User: My target is the UPF0166 protein aq_448 from Aquifex aeolicus, and my binder is an antibody Fv.

Target: MKEVLMRIYSSKEENLEDYINKLFEGGIRGAVVLQGIAGFGKGREFHSEEIEVLSYELPVVIEVVEDREKLLNFLKENRETFKNCYITFERVKVWE

Starting Fv: VH: QVQLVQSGAEVKKPGASVKVSCKASGYTFTNDLMHWVRQAPGQGLEWMGYIMPKNGRTKYNEKFKGKATMTSDTSASTAYMELSSLRSDDTAVYYCARGSGGWRYFDYWGQGTTVTVSS VL: DIVMTQSPSTLSASVGDRVTITCKASQSIVSYVAWYQQKPGKAPKLLISDASKLQSGVPSRFSGSGSGTEFTLTISSLQPDDFATYFCQQDYRPPLTFGQGTKLEIK

Modelled complex:
Amino acid sequence: MKEVLMRIYSSKEENLEDYINKLFEGGIRGAVVLQGIAGFGKGREFHSEEIEVLSYELPVVIEVVEDREKLLNFLKENRETFKNCYITFERVKVWE
Amino acid sequence: QVQLVQSGAEVKKPGASVKVSCKASGYTFTNDLMHWVRQAPGQGLEWMGYIMPKNGRTKYNEKFKGKATMTSDTSASTAYMELSSLRSDDTAVYYCARGSGGWRYFDYWGQGTTVTVSS
Amino acid sequence: DIVMTQSPSTLSASVGDRVTITCKASQSIVSYVAWYQQKPGKAPKLLISDASKLQSGVPSRFSGSGSGTEFTLTISSLQPDDFATYFCQQDYRPPLTFGQGTKLEIK
């Protein structure tokens, strides 16, 4: 019923492959991983392509558009996997 | 066109093991999850778990953890389920079933493999 | 675990009848319900997903409805081919669970 855009904020050194596998196994039809070129978070340590020779610490965002209740159930099912992720939701209208 | 063909019926003694196969055709084997479902005589359906053929990841119903082992051979487009330490209450029909694109409902099923455990 | 309870366990009906089978979940599962038909000696066949989405090749006399904890499968005009056992299944969270089945018999 209600479509939302979920964003999972992460980095490449985190278990990105496991996150994508969990999304697929959870019946989520699609996910897009966006590569950030610079950012900082809780520790306020600044990361950018100009500073980070190894891109492991550069931010990534996993974006999913899906039914809100399905995504909430998915996160409950996979609580341990995503407990340390910063996750946001926003309502979207899907062109149809 | 999608077809799941399972191995033939098995009769086993208590304590033995059995390995059931499920050969897939008509789709890309590594694109979907393969689930296993059992049906004891005159009983309903029980979900046993799945394997992701792409990478071998599995999830088991806790009831069957230690009893069932799910594997696959991507070069043969075949999923396997092994049952160990068989008991008479393992007597059932065992189905493989496809969860298209990670879905948790099953659009195609194998014909079933009857496993009979008798002393 | 989410328990799926079907009613009735057995249903007797005649060709042309409208029949309804009910499935209750032990907690809200939103609309994550599938319905299957199973004939003796054969594998289950998927009829409906997402509570109401009719599968390709399934006759339009089959329909599903419900949300939350109560779901129904309806056959608007029974045909001879419809005498079988019907199962609901929740696909909300593992372990995936099925109702105990409803056997639809000729009256």

Where do they meet?

Model: At a highly charged, largely helical surface, around target residues Glu17 to Arg29 and Glu66 to Glu77. All structures and outcomes here are computed, not measured. Binder residues carry VH or VL, numbered sequentially along each chain; all others are the target's. Each round is compared with the template, the best design so far.

User: Does VH N31S + VL Y92N bind better or worse than the start?

Model: Neither; predicted binding is about the same. VH position 31 in CDR-H1 grazes Phe24 either way. In CDR-L3, VL Tyr92 rests against Asn73 and hydrogen-bonds to it through its backbone. Asparagine also bonds to Asn73, perhaps compensating. The template stays.

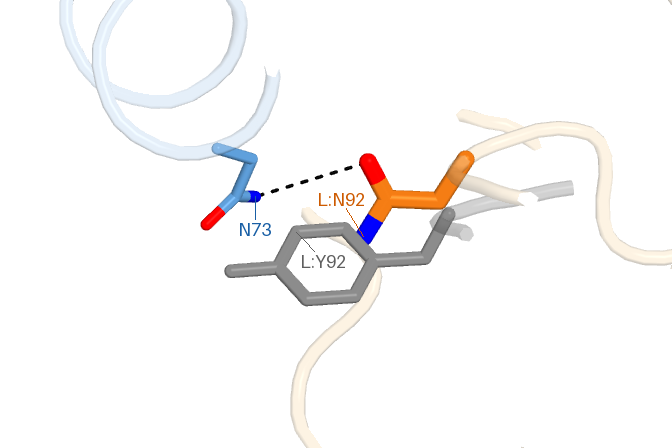
VL Y92N beside Asn73, with the old side chain gray, the new orange and target residues blue. Only one of the repeated predictions is pictured each time, with dashes for its possible hydrogen bonds; the text goes by what most predictions agree on, which may be fewer bonds.

User: Choose one label for VH G102H + VH R104E: beneficial, detrimental or neutral.

Model: Strongly detrimental in the prediction, with no reliable pose. In CDR-H3, VH Arg104 pairs with Glu77, which glutamate might repel, while histidine may crowd the spot where VH Gly102 skims Phe24 and Gly27.

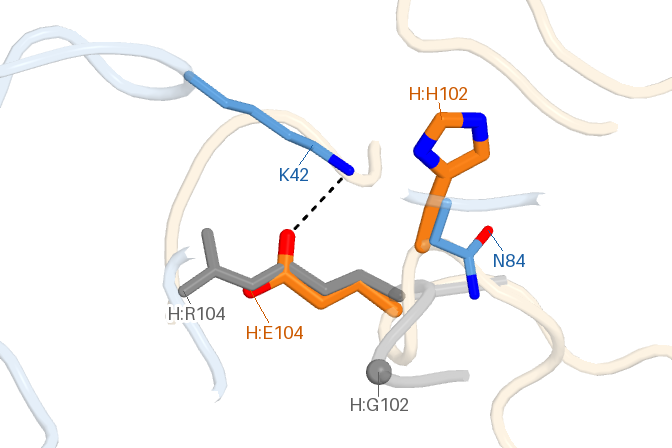
VH G102H + VH R104E with Lys42 and Asn84, the old binder overlaid on the new pose.

User: What does VH W103R + VL V30T + VL Y32K do to the strength of the complex?

Model: It greatly weakens the modelled complex, leaving its placement uncertain. In the template, VH Trp103 of CDR-H3 lies against Arg29, while VL Val30 and VL Tyr32 of CDR-L1 meet Glu69 and Lys70. Disturbing any of these could matter.

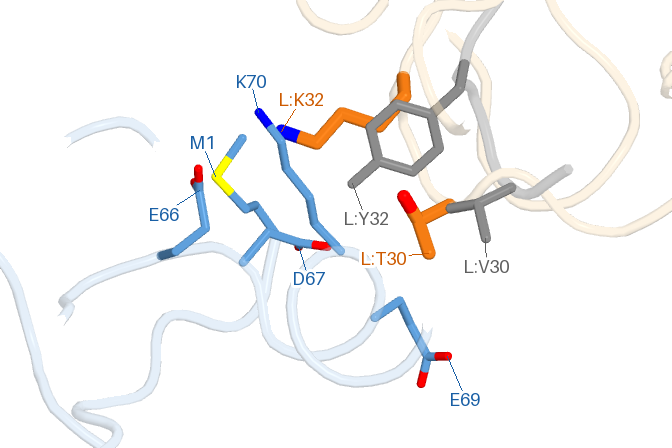
VL V30T + VL Y32K with Asp67, Glu69 and Lys70.

User: Is VL Y32K alone better or worse?

Model: Worse; predicted binding drops, without a dependable pose. VL Tyr32 hydrogen-bonds to Asp67 and the Lys70 backbone. Lysine probably cannot replace the ring's packing, and it may bring positive charge near Lys70.

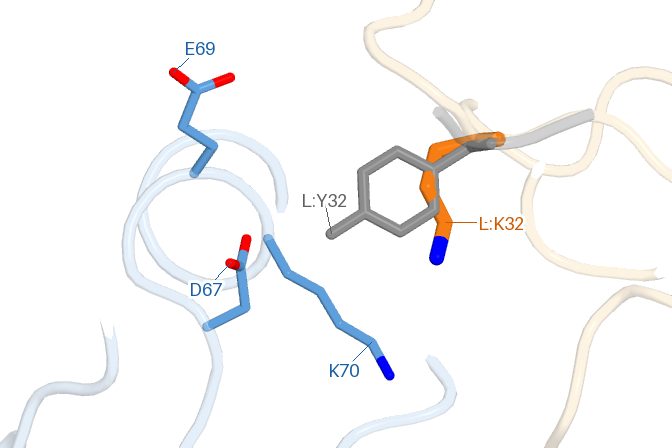
VL Y32K with Asp67, Glu69 and Lys70.

User: Which label fits VH G101V?

Model: Severely detrimental, as computed, with no settled pose. VH Gly101 makes no lasting target contact, so contacts don't explain this. CDR-H3 may need glycine's small size or flexibility.

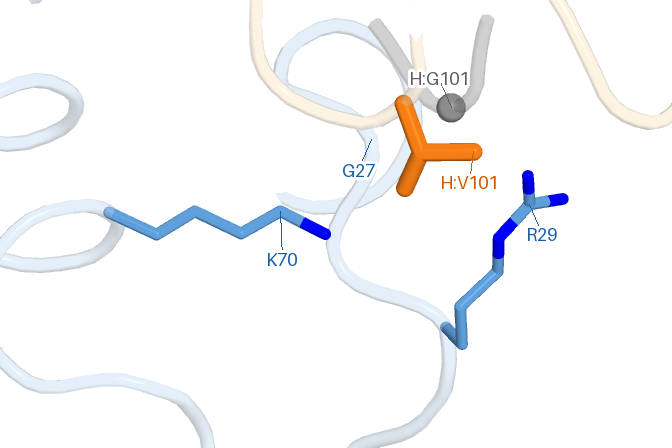
VH G101V with Gly27, Arg29 and Lys70, the old binder overlaid on the new pose.

User: How does VH R57K + VH R104V affect the complex?

Model: It is predicted to weaken it sharply, and the new contacts are uncertain. VH Arg57 in CDR-H2 forms salt bridges with Asp18 and Glu25. Lysine keeps the charge but may not span both, while valine cannot pair with Glu77.

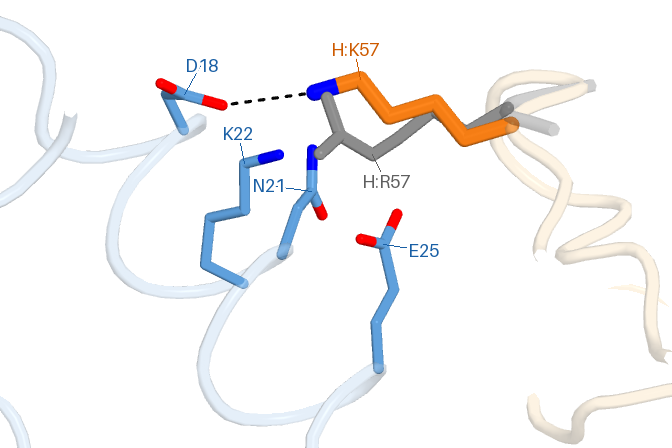
VH R57K with Asp18, Asn21, Lys22 and Glu25.

User: I'm considering ordering VH G101W + VL Y92L. Better or worse?

Model: Worse; expected binding falls, and no pose is trustworthy. Tryptophan may distort CDR-H3, and leucine may alter the contact with Asn73, but their effects can't be separated.

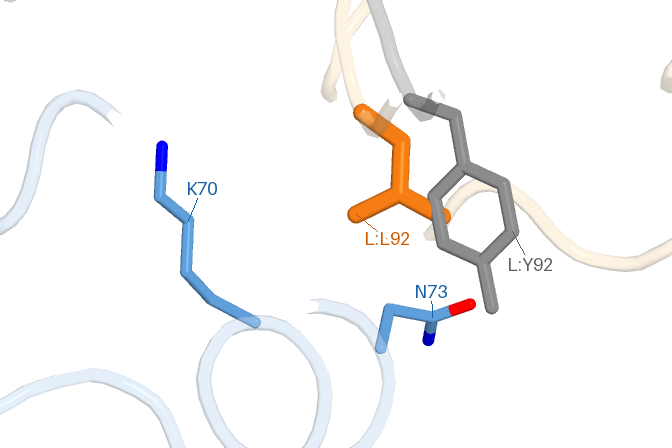
VL Y92L with Lys70 and Asn73.

User: How would you label VH M52H + VH W103E + VH R104H?

Model: Strongly beneficial in the prediction, and it becomes the template. In CDR-H2, VH His52 keeps methionine's packing against Phe24 and Glu25 and adds a hydrogen bond to Glu25. VH Glu103 adds a salt bridge to Arg29. VH His104 gives up Glu77 but hydrogen-bonds to the backbone of Glu25 and Gly27. Better polar pairing plausibly helps, though no single substitution can take the credit.

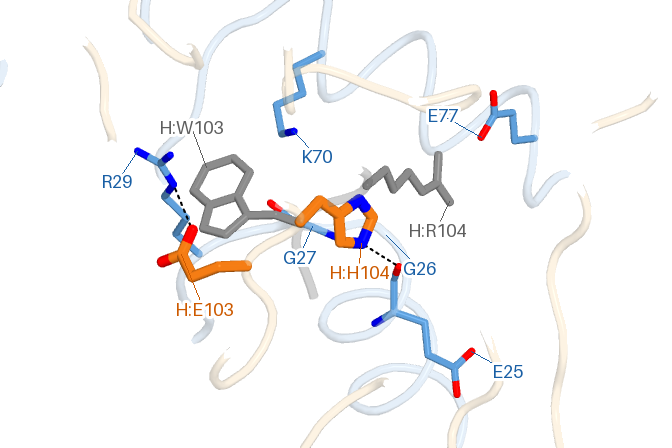
VH W103E + VH R104H with Glu25, Gly27, Arg29 and Glu77.

User: What does VH G102I + VL S28W do to binding strength?

Model: It weakens predicted binding greatly, leaving no credible pose. VL Ser28 in CDR-L1 has no stable contact to lose. As with histidine earlier, bulk replacing VH Gly102 may fit badly beside Phe24 and Gly27, though neither round isolates it.

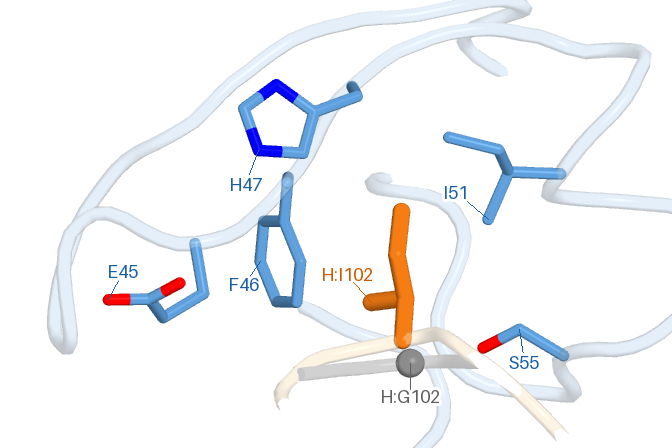
VH G102I with Glu45, Phe46 and His47, the old binder overlaid on the new pose.

User: Would VH R57Y bind better or worse than the template?

Model: Far worse, by prediction, with the pose unresolved. Tyrosine cannot reproduce arginine's salt bridges to Asp18 and Glu25, suggesting that positive charge suits this spot despite nearby Lys22.

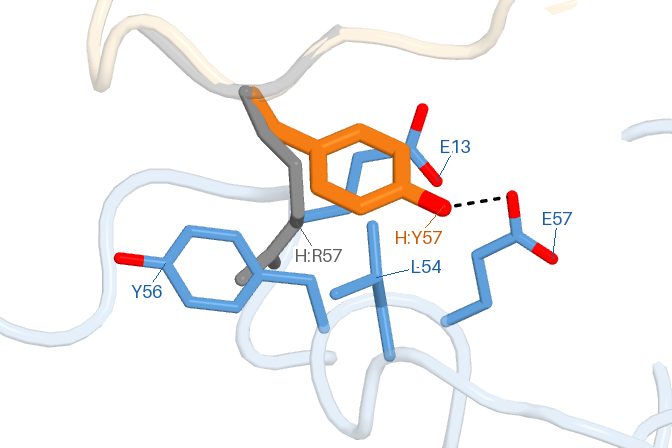
VH R57Y with Glu13, Leu54, Tyr56 and Glu57, the old binder overlaid on the new pose.

User: Is VL Y32H beneficial, detrimental or neutral?

Model: Detrimental, as modelled. In this template VL Tyr32 lies against Arg29 and Lys70 and hydrogen-bonds to Glu66. Histidine keeps only the Arg29 contact, probably for lack of reach. The bridge from VH Glu103 to Arg29 also disappears.

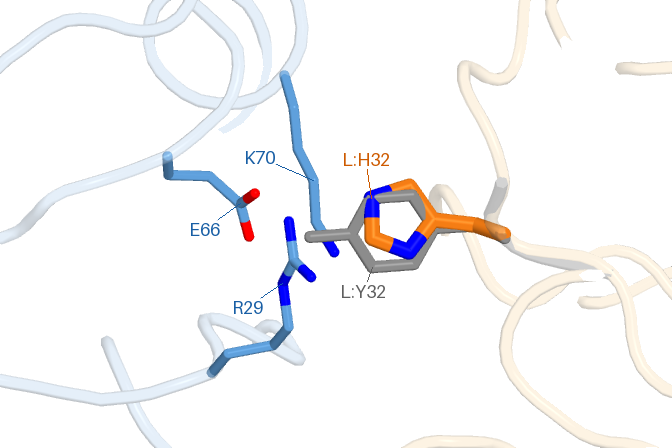
VL Y32H with Arg29, Glu66 and Lys70.

User: What does VL S31D do to the complex?

Model: It strengthens the predicted complex and joins the template. Serine at this CDR-L1 position has no consistent contact, whereas aspartate forms a salt bridge with Arg29. VH Glu103 loses its hold on that arginine, so the aspartate seems to take over.

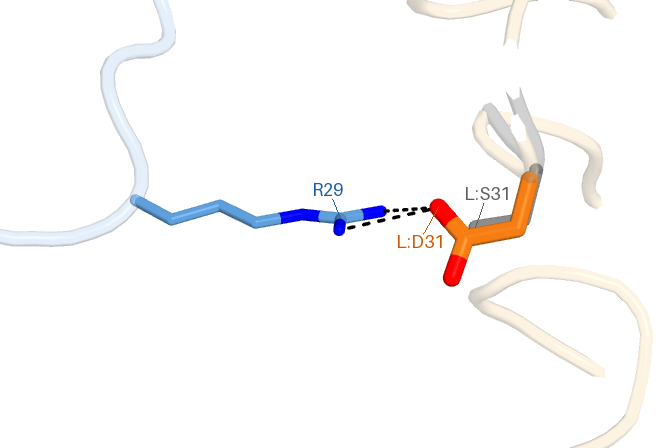
VL S31D with Arg29.

User: If I order VH H52Y, should I expect better or worse binding?

Model: Neither; the prediction is about the same, so histidine stays. Both rings sit against Asn21, Phe24 and Glu25. The hydrogen bond to Glu25 goes, perhaps offset by VH Glu103 regaining Arg29.

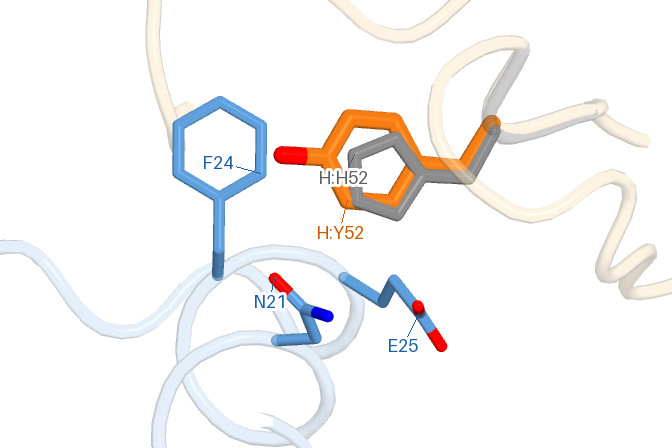
VH H52Y with Asn21, Phe24 and Glu25.

User: Choose a label for VH E103R + VL R93L.

Model: Beneficial, as computed, and both are carried forward. The contacts don't explain why. VH Arg103 leans on Arg29 despite their like charges, where glutamate has no firm contact. In CDR-L3, VL Leu93 touches Asn73 just as arginine does.

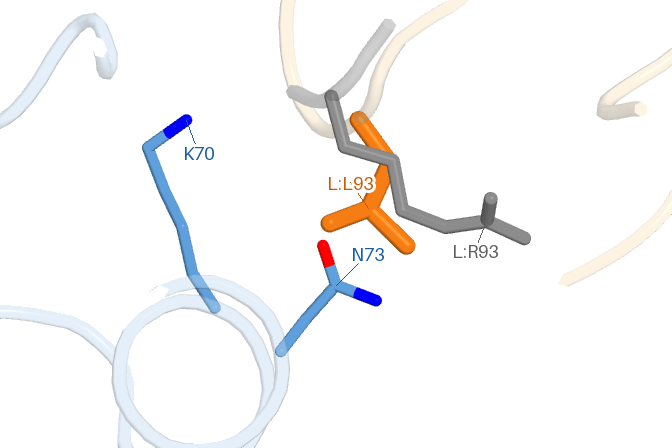
VL R93L with Lys70 and Asn73.

User: How does VH H104R + VL D31S + VL Y32Q change the complex's strength?

Model: It weakens it greatly in the prediction. VH Arg104 trades histidine's bonds to the Glu25 and Gly27 backbone for bonding to Gly26, and sits near positive Lys70. VL Ser31 loses the Arg29 bridge, and VL Gln32 holds Lys70 but not Arg29 or Glu66. Each may contribute.

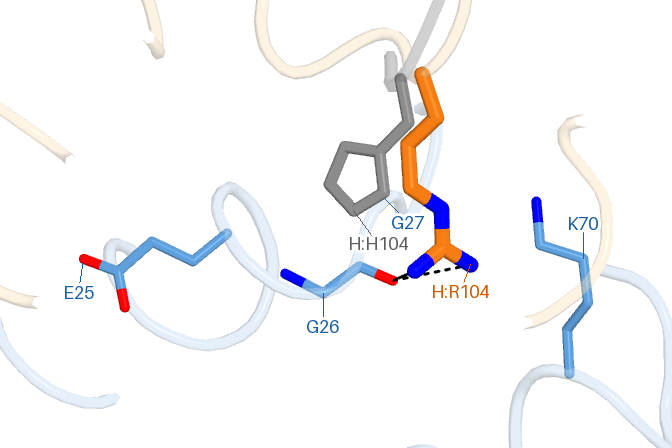
VH H104R with Glu25, Gly26, Gly27 and Lys70.

User: Does VH R103Y + VL Y32S bind better or worse?

Model: Worse; modelled binding drops. VH Tyr103 still touches Arg29, without the like charge, and VL Asp91 gains a bridge to it. VL Ser32 also bonds to Arg29, but loses tyrosine's packing and its bond to Glu66, which is the likelier cost.

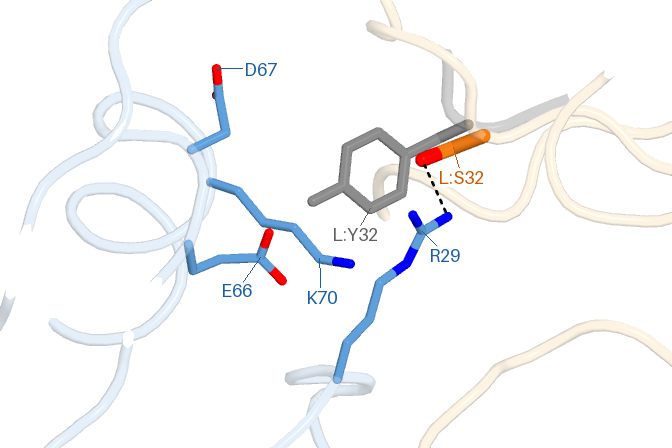
VL Y32S with Arg29, Glu66, Asp67 and Lys70.

User: Which variant ranks highest overall?

Model: The one carrying VH M52H + VH W103R + VH R104H + VL S31D + VL R93L, predicted to bind far better than the start.

Its sequence: VH: QVQLVQSGAEVKKPGASVKVSCKASGYTFTNDLMHWVRQAPGQGLEWMGYIHPKNGRTKYNEKFKGKATMTSDTSASTAYMELSSLRSDDTAVYYCARGSGGRHYFDYWGQGTTVTVSS VL: DIVMTQSPSTLSASVGDRVTITCKASQSIVDYVAWYQQKPGKAPKLLISDASKLQSGVPSRFSGSGSGTEFTLTISSLQPDDFATYFCQQDYLPPLTFGQGTKLEIK

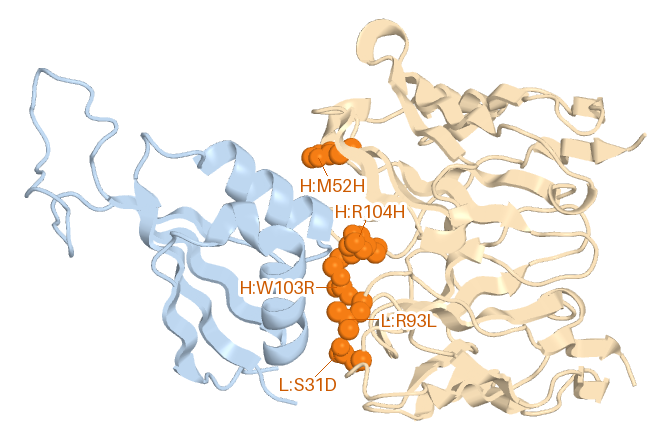
The whole final complex, target pale blue and binder pale orange, with side chains that differ from the start as orange spheres.

User: What does this target want from a binder?

Model: Around Glu25, the predictions favor VH Arg57 bridging to it and Asp18, a histidine or tyrosine ring at VH position 52, and VH His104 bonding to the target's backbone, though that histidine is only assessed alongside other substitutions. Around Arg29, they favor an acid, VL Asp31, next to VL Tyr32, which packs against Arg29 and Lys70 while reaching Glu66. VH position 103 appears more tolerant, holding tryptophan, glutamate or arginine in different templates.

They disfavor replacing VH Arg57 or VL Tyr32, and adding bulk at VH Gly101 or, less certainly, VH Gly102, even though those glycines make little contact with the target.